Target, the ribosomal silencing factor RsfS from Gammaproteobacteria: MNIEKSIDTILKVLEDNKALDVIVFEVSKLTSISDYMIIASGRSSRQVNSISEKVTEAAKENGLVLLGTEGKKEGDWVLVDLGDIIVHIMHPDTREYYQLEKLWSSVTIEAEQAEKAEQGQ

Starting minibinder: MSREEYAKKLKKKLKELEKAVEKVKRDKEFLENVEKFINEAKKLIRALENGEDFDDFSFYGDDDGKPPGPIPAKFLLKFLQMLIDLIEFLLKNQ

Predicted structure:
């Protein structure tokens, strides 16, 4: 399965399970650790765990690489490591505290602006 | 990978991250957010040196009033490398 179909599979699972505030970052230009980072929220620790289980199930059913999951015990921040894709499913309070997406969103915007400036010379 | 090896790798990555952070020209909010992860790494290193297992580790105190939810401990080494890569990208372009 190619990366675009893998992303679409995960996004559909998140939508079907009513995940909140889904954001996708392409990080392949910023790091060699992964190509994409998906961040989503559940309304409660129980829903965070449920969504993470559905993502893991869909990954297995579709033959995606599954390197591991972590954080299901507390249900505040569950990580599903799919190798080329890292999925973060977070309680809203935890997401607000760490502001994980802000670290990458501001840099991603700056990188895009720098590329446009070079192209427009 | 043993507890000791993981703690040693965390220490090395943490030093790399701290050196990179000293050089980067970013606003206070960005730096404070990176510092949260530096602090989590320091807590995990202390816990691993004290013989705690990943599955038994809690980044937070056992009471209340602490930030919600612990960072995934087994992922933290990768996450620090992602942060280092991000900051090195910023340094290259500032």
């Amino acid at each position: 399965m190619n990366i675009e179909k893998s992303i679409d599979t995960i996004l559909k699972v998140l939508e079907d399970n009513k995940a909140l505030d889904v954001i996708v970052f392409e990080v392949s230009k910023l790091t060699s650790i992964s190509d994409y980072m998906i961040i989503a929220s559940g309304r409660s620790s129980r829903q965070v765990n449920s969504i993470s289980e559905k993502v893991t199930e869909a990954a297995k059913e579709n033959g995606l690489v599954l390197l591991g999951t972590e954080g299901k015990k507390e249900g505040d921040w569950v990580l599903v490591d799919l190798g080329d894709i890292i999925v973060h499913i977070m309680h809203p309070d935890t997401r607000e505290y760490y502001q994980l997406e802000k670290l990458w969103s501001s840099v991603t915007i700056e990188a895009e602006q720098a590329e446009k400036a070079e192209q427009g010379q | 990978m043993s507890r000791e090896e993981y703690a040693k790798k965390l220490k090395k990555k943490l030093k790399e991250l701290e050196k990179a952070v000293e050089k980067v020209k970013r606003d206070k909010e960005f730096l404070e957010n990176v510092e949260k992860f530096i602090n989590e790494a320091k807590k995990l290193i202390r816990a691993l040196e004290n013989g705690e297992d990943f599955d038994d580790f809690s980044f937070y105190g056992d009471d209340d009033g602490k930030p919600p939810g612990p960072i995934p401990a087994k992922f933290l080494l990768k996450f620090l490398q992602m942060l280092i890569d991000l900051i090195e990208f910023l340094l290259k372009n500032q």

Every structure and binding outcome here was computed, not measured.

## Trial 1: N33I and P68G

N33I with P68G improved predicted affinity over the starting design. In the binder's second helix, Asn33 had hydrogen-bonded to target Gln99 and touched Leu103. Isoleucine gave up that bond but lay against Gln99, Lys102 and Leu103, plausibly a better match for the leucine and the nonpolar stems of its neighbours. In the binder's loop, Gly68 lost most of proline's contact with target Thr94 and Tyr97. Neither substitution could be credited alone, and both were carried forward.

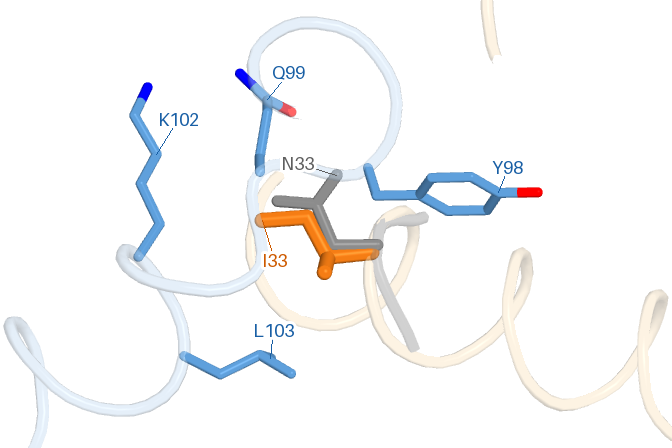
N33I, with the old side chain in gray, the new one in orange, and target Tyr98, Gln99, Lys102 and Leu103 in blue. Dashes in these pictures mark polar contacts in a single prediction; the text follows the consensus of the predictions, so the two can differ.

## Trial 2: I71V and F75I

Modelling placed I71V with F75I below the best design so far. Valine in the binder's loop kept target Trp77 and added Tyr98. In the third helix, Phe75 had reached Leu79, Ile86 and His88 on the target's sheet, whereas isoleucine touched only Glu70 and Leu79. The backbone hydrogen bonds from binder residues 74 and 75 to target Glu70 also disappeared. Reduced coverage of the sheet may have contributed.

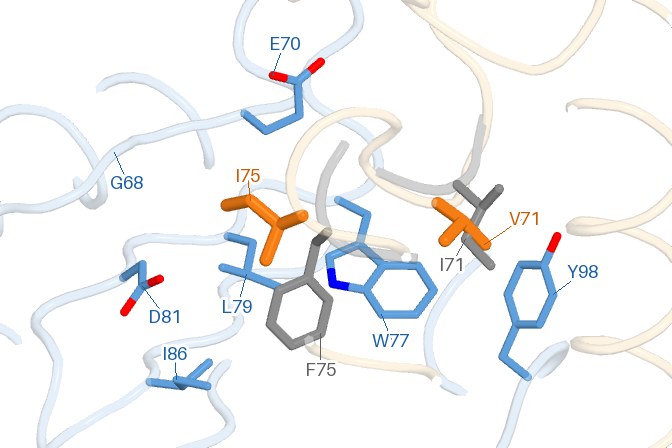
F75I and I71V near target Glu70, Trp77, Leu79, Ile86 and Tyr98.

## Trial 3: F30Y, A73P and M82E

F30Y, A73P and M82E together seemed to hurt predicted binding. Binder Tyr30 added a hydrogen bond to the backbone of target Leu103 and a contact with Val107. Proline, lacking an amide hydrogen, could not keep binder Ala73's backbone bond to target Glu70. Binder Met82 had nestled among target Thr31, Ile33, Met37 and Trp104, and glutamate kept only Ile33 and Trp104. A charge in that largely nonpolar patch was a plausible cost.

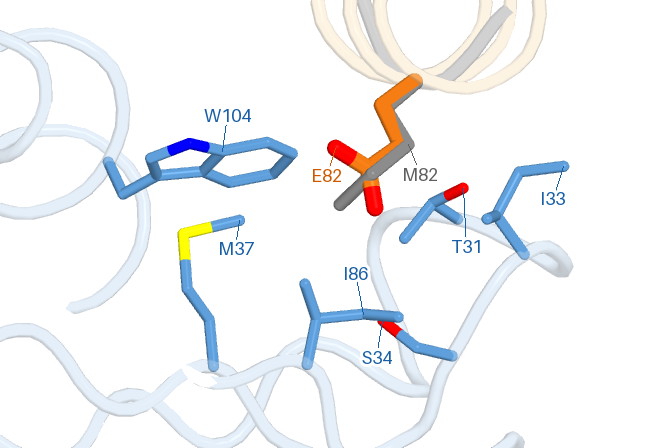
M82E among target Thr31, Ile33, Met37 and Trp104.

## Trial 4: M82K and L90N

Predicted affinity fell sharply with M82K and L90N. Binder Lys82 formed a salt bridge with target Asp35 but abandoned all of methionine's packing. Nearby, binder Lys78 and Gln81 came off target Ile33, and binder Asp85 lost its hydrogen bond to target Thr31. Asn90, late in the binder's third helix, still touched target Val107, though with a more polar side chain. The salt bridge apparently could not repay these changes.

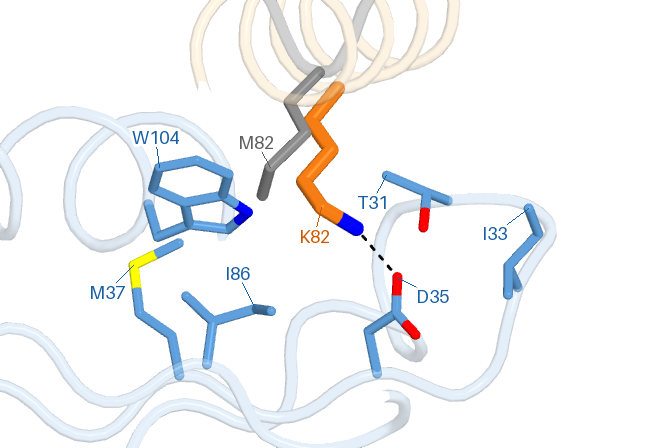
M82K with target Thr31, Ile33, Asp35, Met37 and Trp104.

## Trial 5: E29G, I33L and M82K

E29G, I33L and M82K came out far below the best design so far in the predictions. Glycine removed binder Glu29's salt bridge to target Lys102, while binder Leu33 kept isoleucine's partners. Binder Lys82 again traded its packing for target Asp35, and its neighbours again released target Ile33. That repetition made M82K the main suspect, although it was never tested alone.

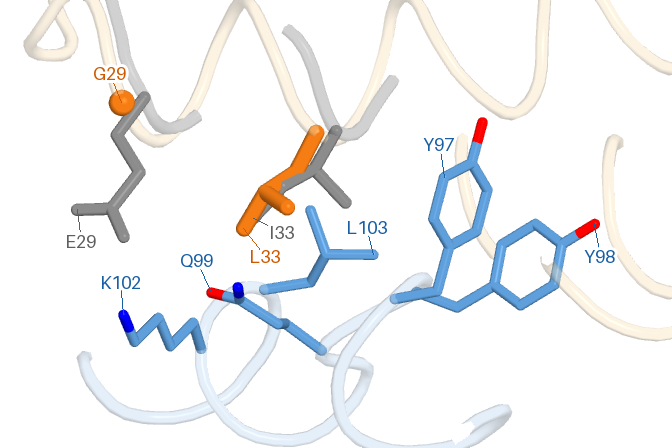
I33L and E29G beside target Gln99, Lys102 and Leu103.

## Trial 6: D63E and F75Q

D63E with F75Q looked harmful to modelled binding. Binder loop residue 63 made no lasting target contact either way. Binder Gln75 kept the backbone bond to target Glu70 and touched Glu70 and Leu79, but lost Ile86 and His88. The likelier cause was therefore a polar amide sitting on a part of the sheet that favored hydrocarbon.

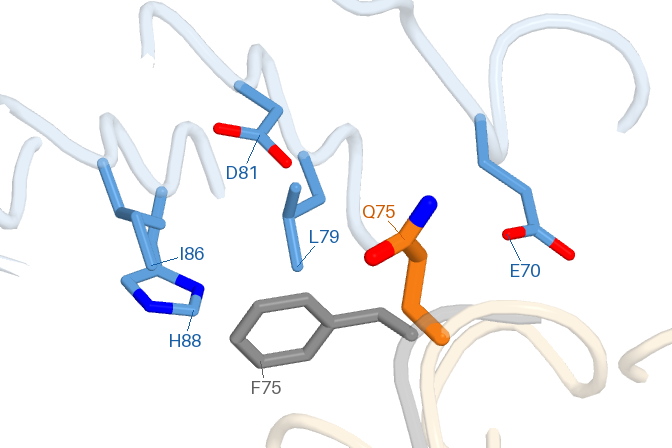
F75Q near target Glu70, Leu79, Ile86 and His88.

## Trial 7: F37M, K66L and F75I

Computed affinity dropped with F37M, K66L and F75I. In the binder's second helix, Phe37 had contacted target Trp77, Tyr98 and Leu103. Methionine kept Tyr98 and found Leu100 but lost the other two, perhaps because a flexible chain filled this aromatic site less well than a ring. Binder Ile75 retained the backbone bond to target Glu70 but packed only against Leu79. Binder loop residue 66 had no stable partner before or after.

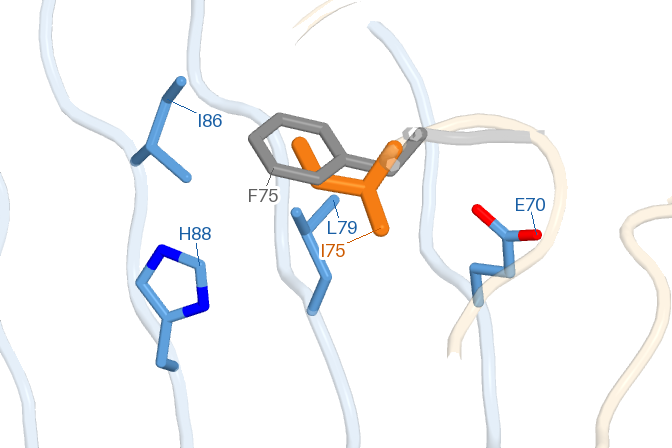
F75I with target Glu70, Leu79, Ile86 and His88.

## Trial 8: A73I and F79L

Modelling put A73I with F79L about level with the best design so far, and neither was kept. Binder Ile73 lost the backbone bond to target Glu70, and binder Leu79 only grazed target Leu100, which phenylalanine had pressed against. Meanwhile, binder Phe37 picked up target Leu100 and binder Val34 reached Leu103. Those gains may have compensated, suggesting that the ring at binder position 79 was dispensable.

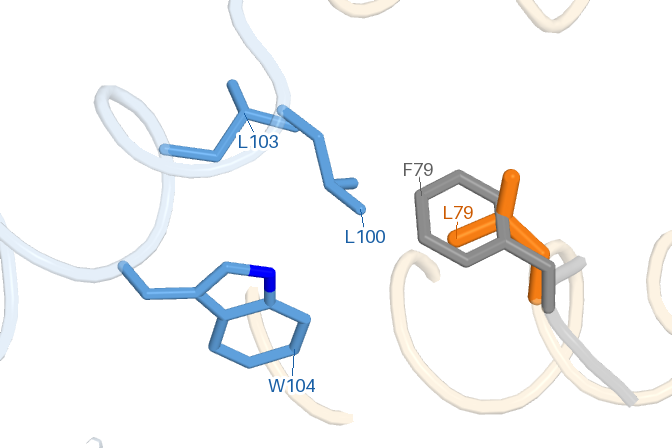
F79L near target Leu100, Leu103 and Trp104.

## Trial 9: I71D and F89Y

I71D with F89Y appeared to weaken predicted binding. Binder Asp71 lost target Trp77 and only brushed Glu70, a like charge. Binder Tyr89 kept target Leu30 and Val107 but lost Ala111. The binder also shifted, gaining a salt bridge from its Asp55 to target Lys73 while its residues 74 and 75 lost their backbone bonds to Glu70. Removing a hydrophobic partner from the tryptophan may have unseated the loop.

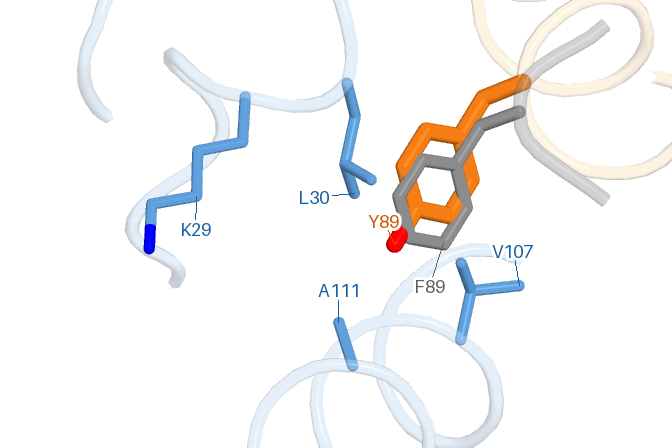
F89Y near target Leu30, Val107 and Ala111.

## Trial 10: D63W, G68L and D85A

Predicted affinity declined with D63W, G68L and D85A. Trp63 and Leu68 in the binder's loop both settled against target Tyr97, where aspartate and glycine had contributed little. In the third helix, Ala85 still touched target Thr31 but could not make aspartate's hydrogen bond. Either that loss or the bulkier loop could have outweighed the new packing.

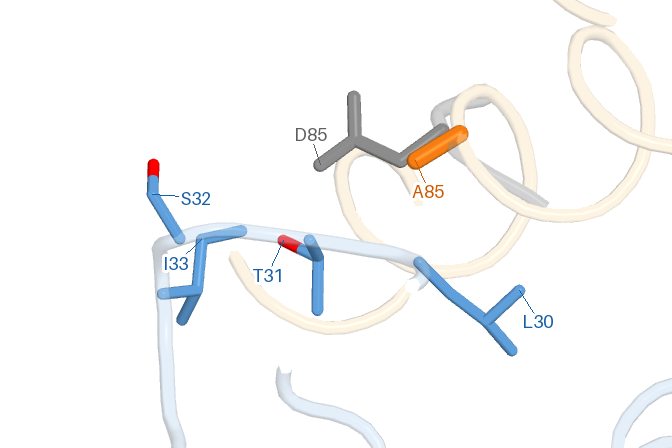
D85A beside target Leu30, Thr31, Ser32 and Ile33.

## Trial 11: I33Y, F57M and K74L

The predictions placed I33Y, F57M and K74L far below the best design so far. Binder Tyr33 hydrogen-bonded to the backbone of target Tyr98 and kept Leu103, but lost Gln99 and Lys102. Binder Phe37 also left target Trp77, and binder Arg26 lost its bond to Ser106, so the large ring may have disturbed the fit. Binder Met57 lost only a faint contact with target Glu70, and binder Leu74 kept lysine's contacts there, though without its complementary charge.

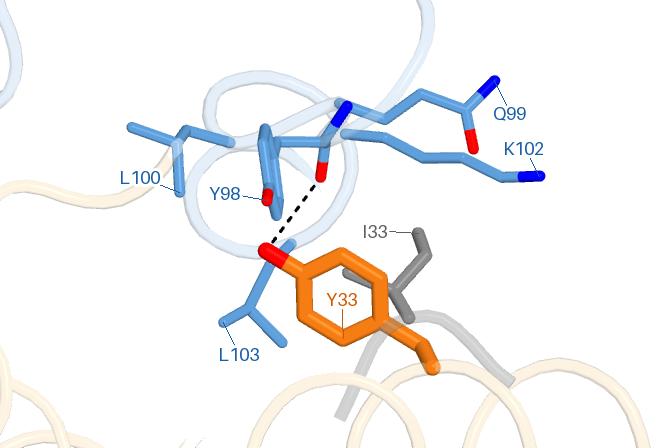
I33Y among target Tyr98, Gln99, Lys102 and Leu103.

## Trial 12: D62E, F75I and F79T

D62E, F75I and F79T together seemed to help predicted binding, and all three were carried forward. Binder loop residue 62 stayed clear of the target. Binder Ile75 gave up target Ile86 and His88 but now lay across Glu70, Trp77, Val78 and Leu79, although binder residues 74 and 75 lost their backbone bonds to Glu70. Binder Thr79 made only glancing contacts, and Phe37 took over target Leu100. Binder Val34 gained target Leu103, and Lys36 gained a hydrogen bond to Gln99.

F75I had appeared in two losing designs, both retaining Phe79. Shrinking that neighbour one helical turn away may have let isoleucine settle onto the sheet, though no variant isolated the effect.

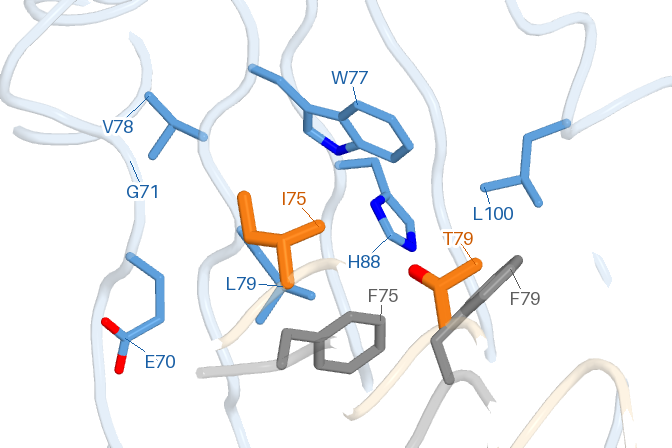
F75I and F79T near target Glu70, Trp77, Val78, Leu79, His88 and Leu100.

## Trial 13: D63V and G69P

Predicted affinity was essentially unchanged by D63V with G69P, and neither was kept. Binder residue 63 had no lasting target contact. Binder Pro69 preserved glycine's backbone bond to target Tyr98 and added packing against Thr94, Tyr97 and Tyr98. However, binder Lys66 and Pro67 left target Tyr97, so the loop seemed merely to exchange contacts.

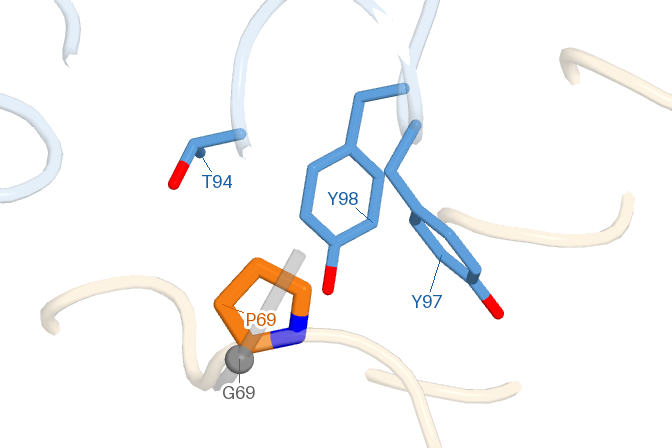
G69P beside target Thr94, Tyr97 and Tyr98.

## Trial 14: E52A and G61V

Modelling left E52A with G61V about even with the best design so far, which stayed in place. Both binder loop positions lacked stable target contacts before and after, consistent with their having little role in the interface.

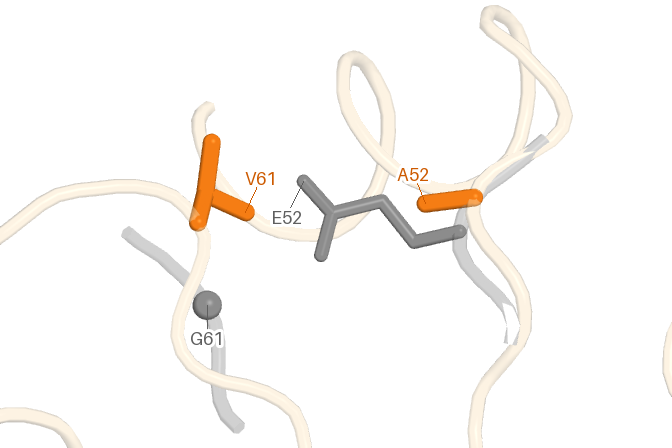
E52A and G61V, with no target residue close enough to be drawn.

## Trial 15: G68R, I75M and F89Q

G68R, I75M and F89Q looked unfavorable for computed binding. Binder Gly68 had by now formed a backbone hydrogen bond to target Thr94, which arginine lost while only skimming Asp76. Binder Met75 kept most of isoleucine's partners but missed target Val78. Binder Gln89 held target Leu30 but lost Val107, plausibly because an amide covered those nonpolar residues less well than phenylalanine. Any of these losses could have contributed.

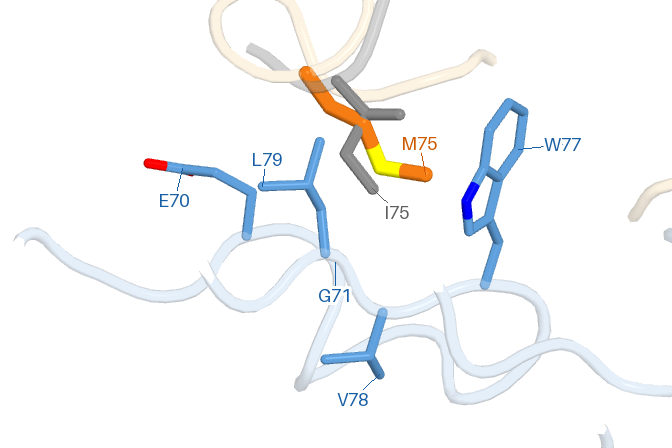
I75M over target Glu70, Trp77, Val78 and Leu79.

## Trial 16: G68E, K78E and D85N

Predicted affinity fell steeply with G68E, K78E and D85N. Binder Lys78 had formed a salt bridge with target Asp81 while its stem lay against Ile33 and Leu79. Glutamate lost nearly all of this and was probably repelled by the aspartate. Binder Glu68 lost the backbone bond to target Thr94, binder Asn85 lost Thr31, and the whole binder shifted. The charge reversal was a likely cause, but not a separable one.

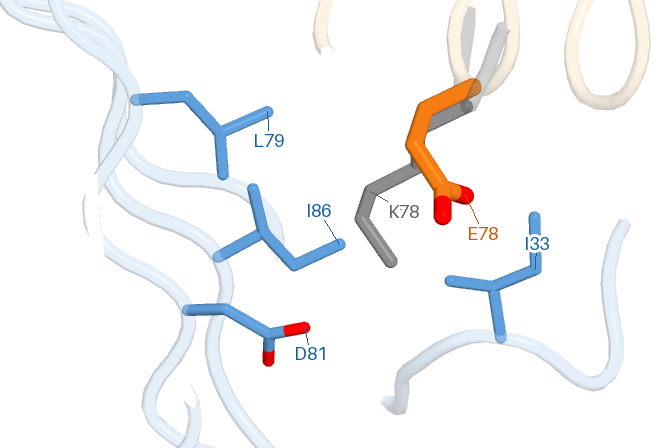
K78E near target Ile33, Leu79, Asp81 and Ile86.

## Trial 17: G61V and I71V

G61V with I71V fell below the best design so far in the modelling. Binder Val61 now touched target Tyr97, while Pro67 lost it. Binder Ile71 had spanned target Trp77 and Tyr98, but valine reached only Trp77. Since G61V had been tolerated in trial 14, and I71V had also accompanied a loss in trial 2, the shorter side chain at 71 was the likelier cause.

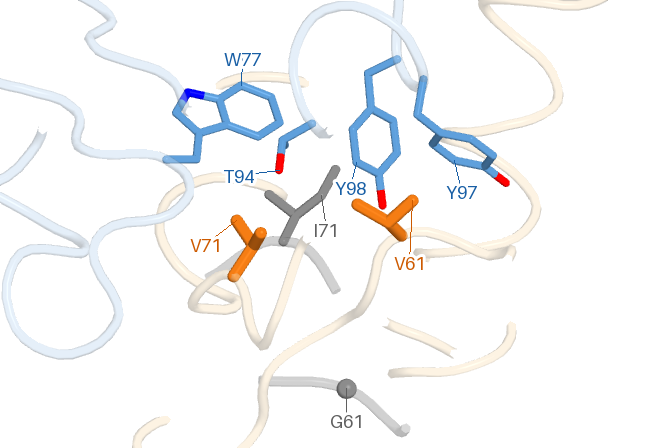
I71V and G61V near target Trp77, Thr94, Tyr97 and Tyr98.

## Trial 18: G69L and I75N

G69L with I75N seemed to hurt predicted binding badly. Binder Leu69 made much the same contacts as the tolerated proline, though neighbouring Gly68 lost its bond to target Thr94. Binder Asn75 kept packing only against target Leu79, losing Trp77 and Val78. The backbone bonds from binder residues 74 and 75 to target Glu70 returned, but apparently could not make up for the lost hydrophobic cover.

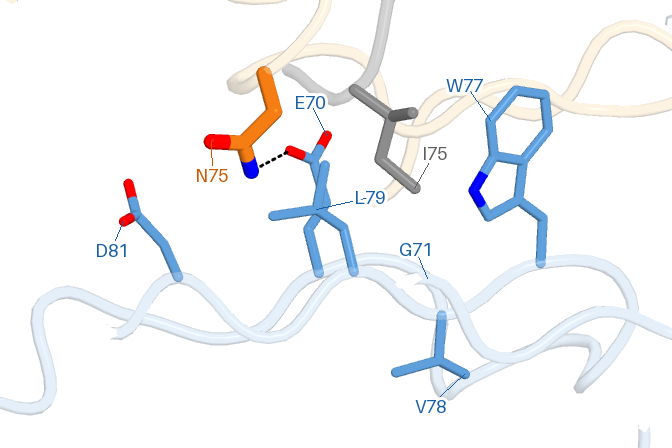
I75N near target Glu70, Trp77, Val78 and Leu79.

## The best design and what the target favored

The best design came from trial 12 and carried N33I, D62E, P68G, F75I and F79T. It was predicted to bind far better than the starting design, with a confidently modelled interface.

Final sequence: MSREEYAKKLKKKLKELEKAVEKVKRDKEFLEIVEKFINEAKKLIRALENGEDFDDFSFYGEDDGKPGGPIPAKILLKTLQMLIDLIEFLLKNQ

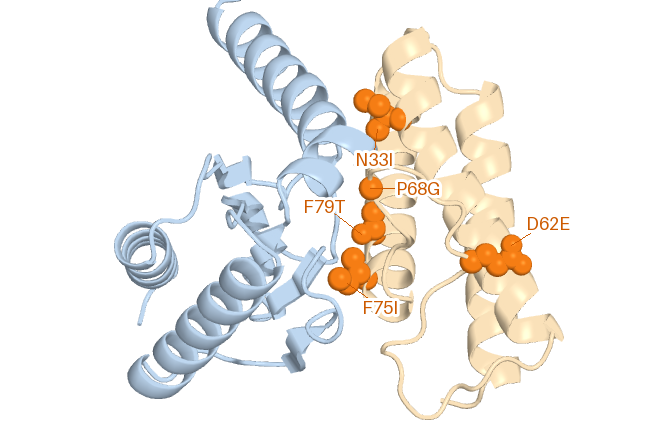
The final complex, with the target in pale blue, the binder in pale orange and the side chains changed from the start as orange spheres.

The predictions favored broad hydrophobic coverage, though the evidence came from combined substitutions. On the binder's second helix, that meant a medium aliphatic residue at 33 against target Gln99, Lys102 and Leu103, and phenylalanine at 37 among Trp77, Tyr98 and Leu100. The binder's loop did best with glycine at 68 and isoleucine at 71, spanning target Trp77 and Tyr98. On the third helix, the predictions favored Ile75 on the target's sheet when paired with a small residue at 79, and Met82 against target Ile33 and Trp104. Binder Leu86, Phe89 and Leu90 covered the patch around target Leu30 and Val107.

The favored design also kept polar pairs around that core: binder Lys78 with target Asp81, binder Asp85 with target Thr31, binder Glu29 with target Lys102, and binder Arg26 with target Ser106 and Glu110.

The predictions argued against charge at binder positions 71 and 82, amides at 75, an acid at 78, tyrosine at 33 and larger side chains at 68. A new hydrogen bond or salt bridge generally did not rescue a design that had given up hydrophobic packing.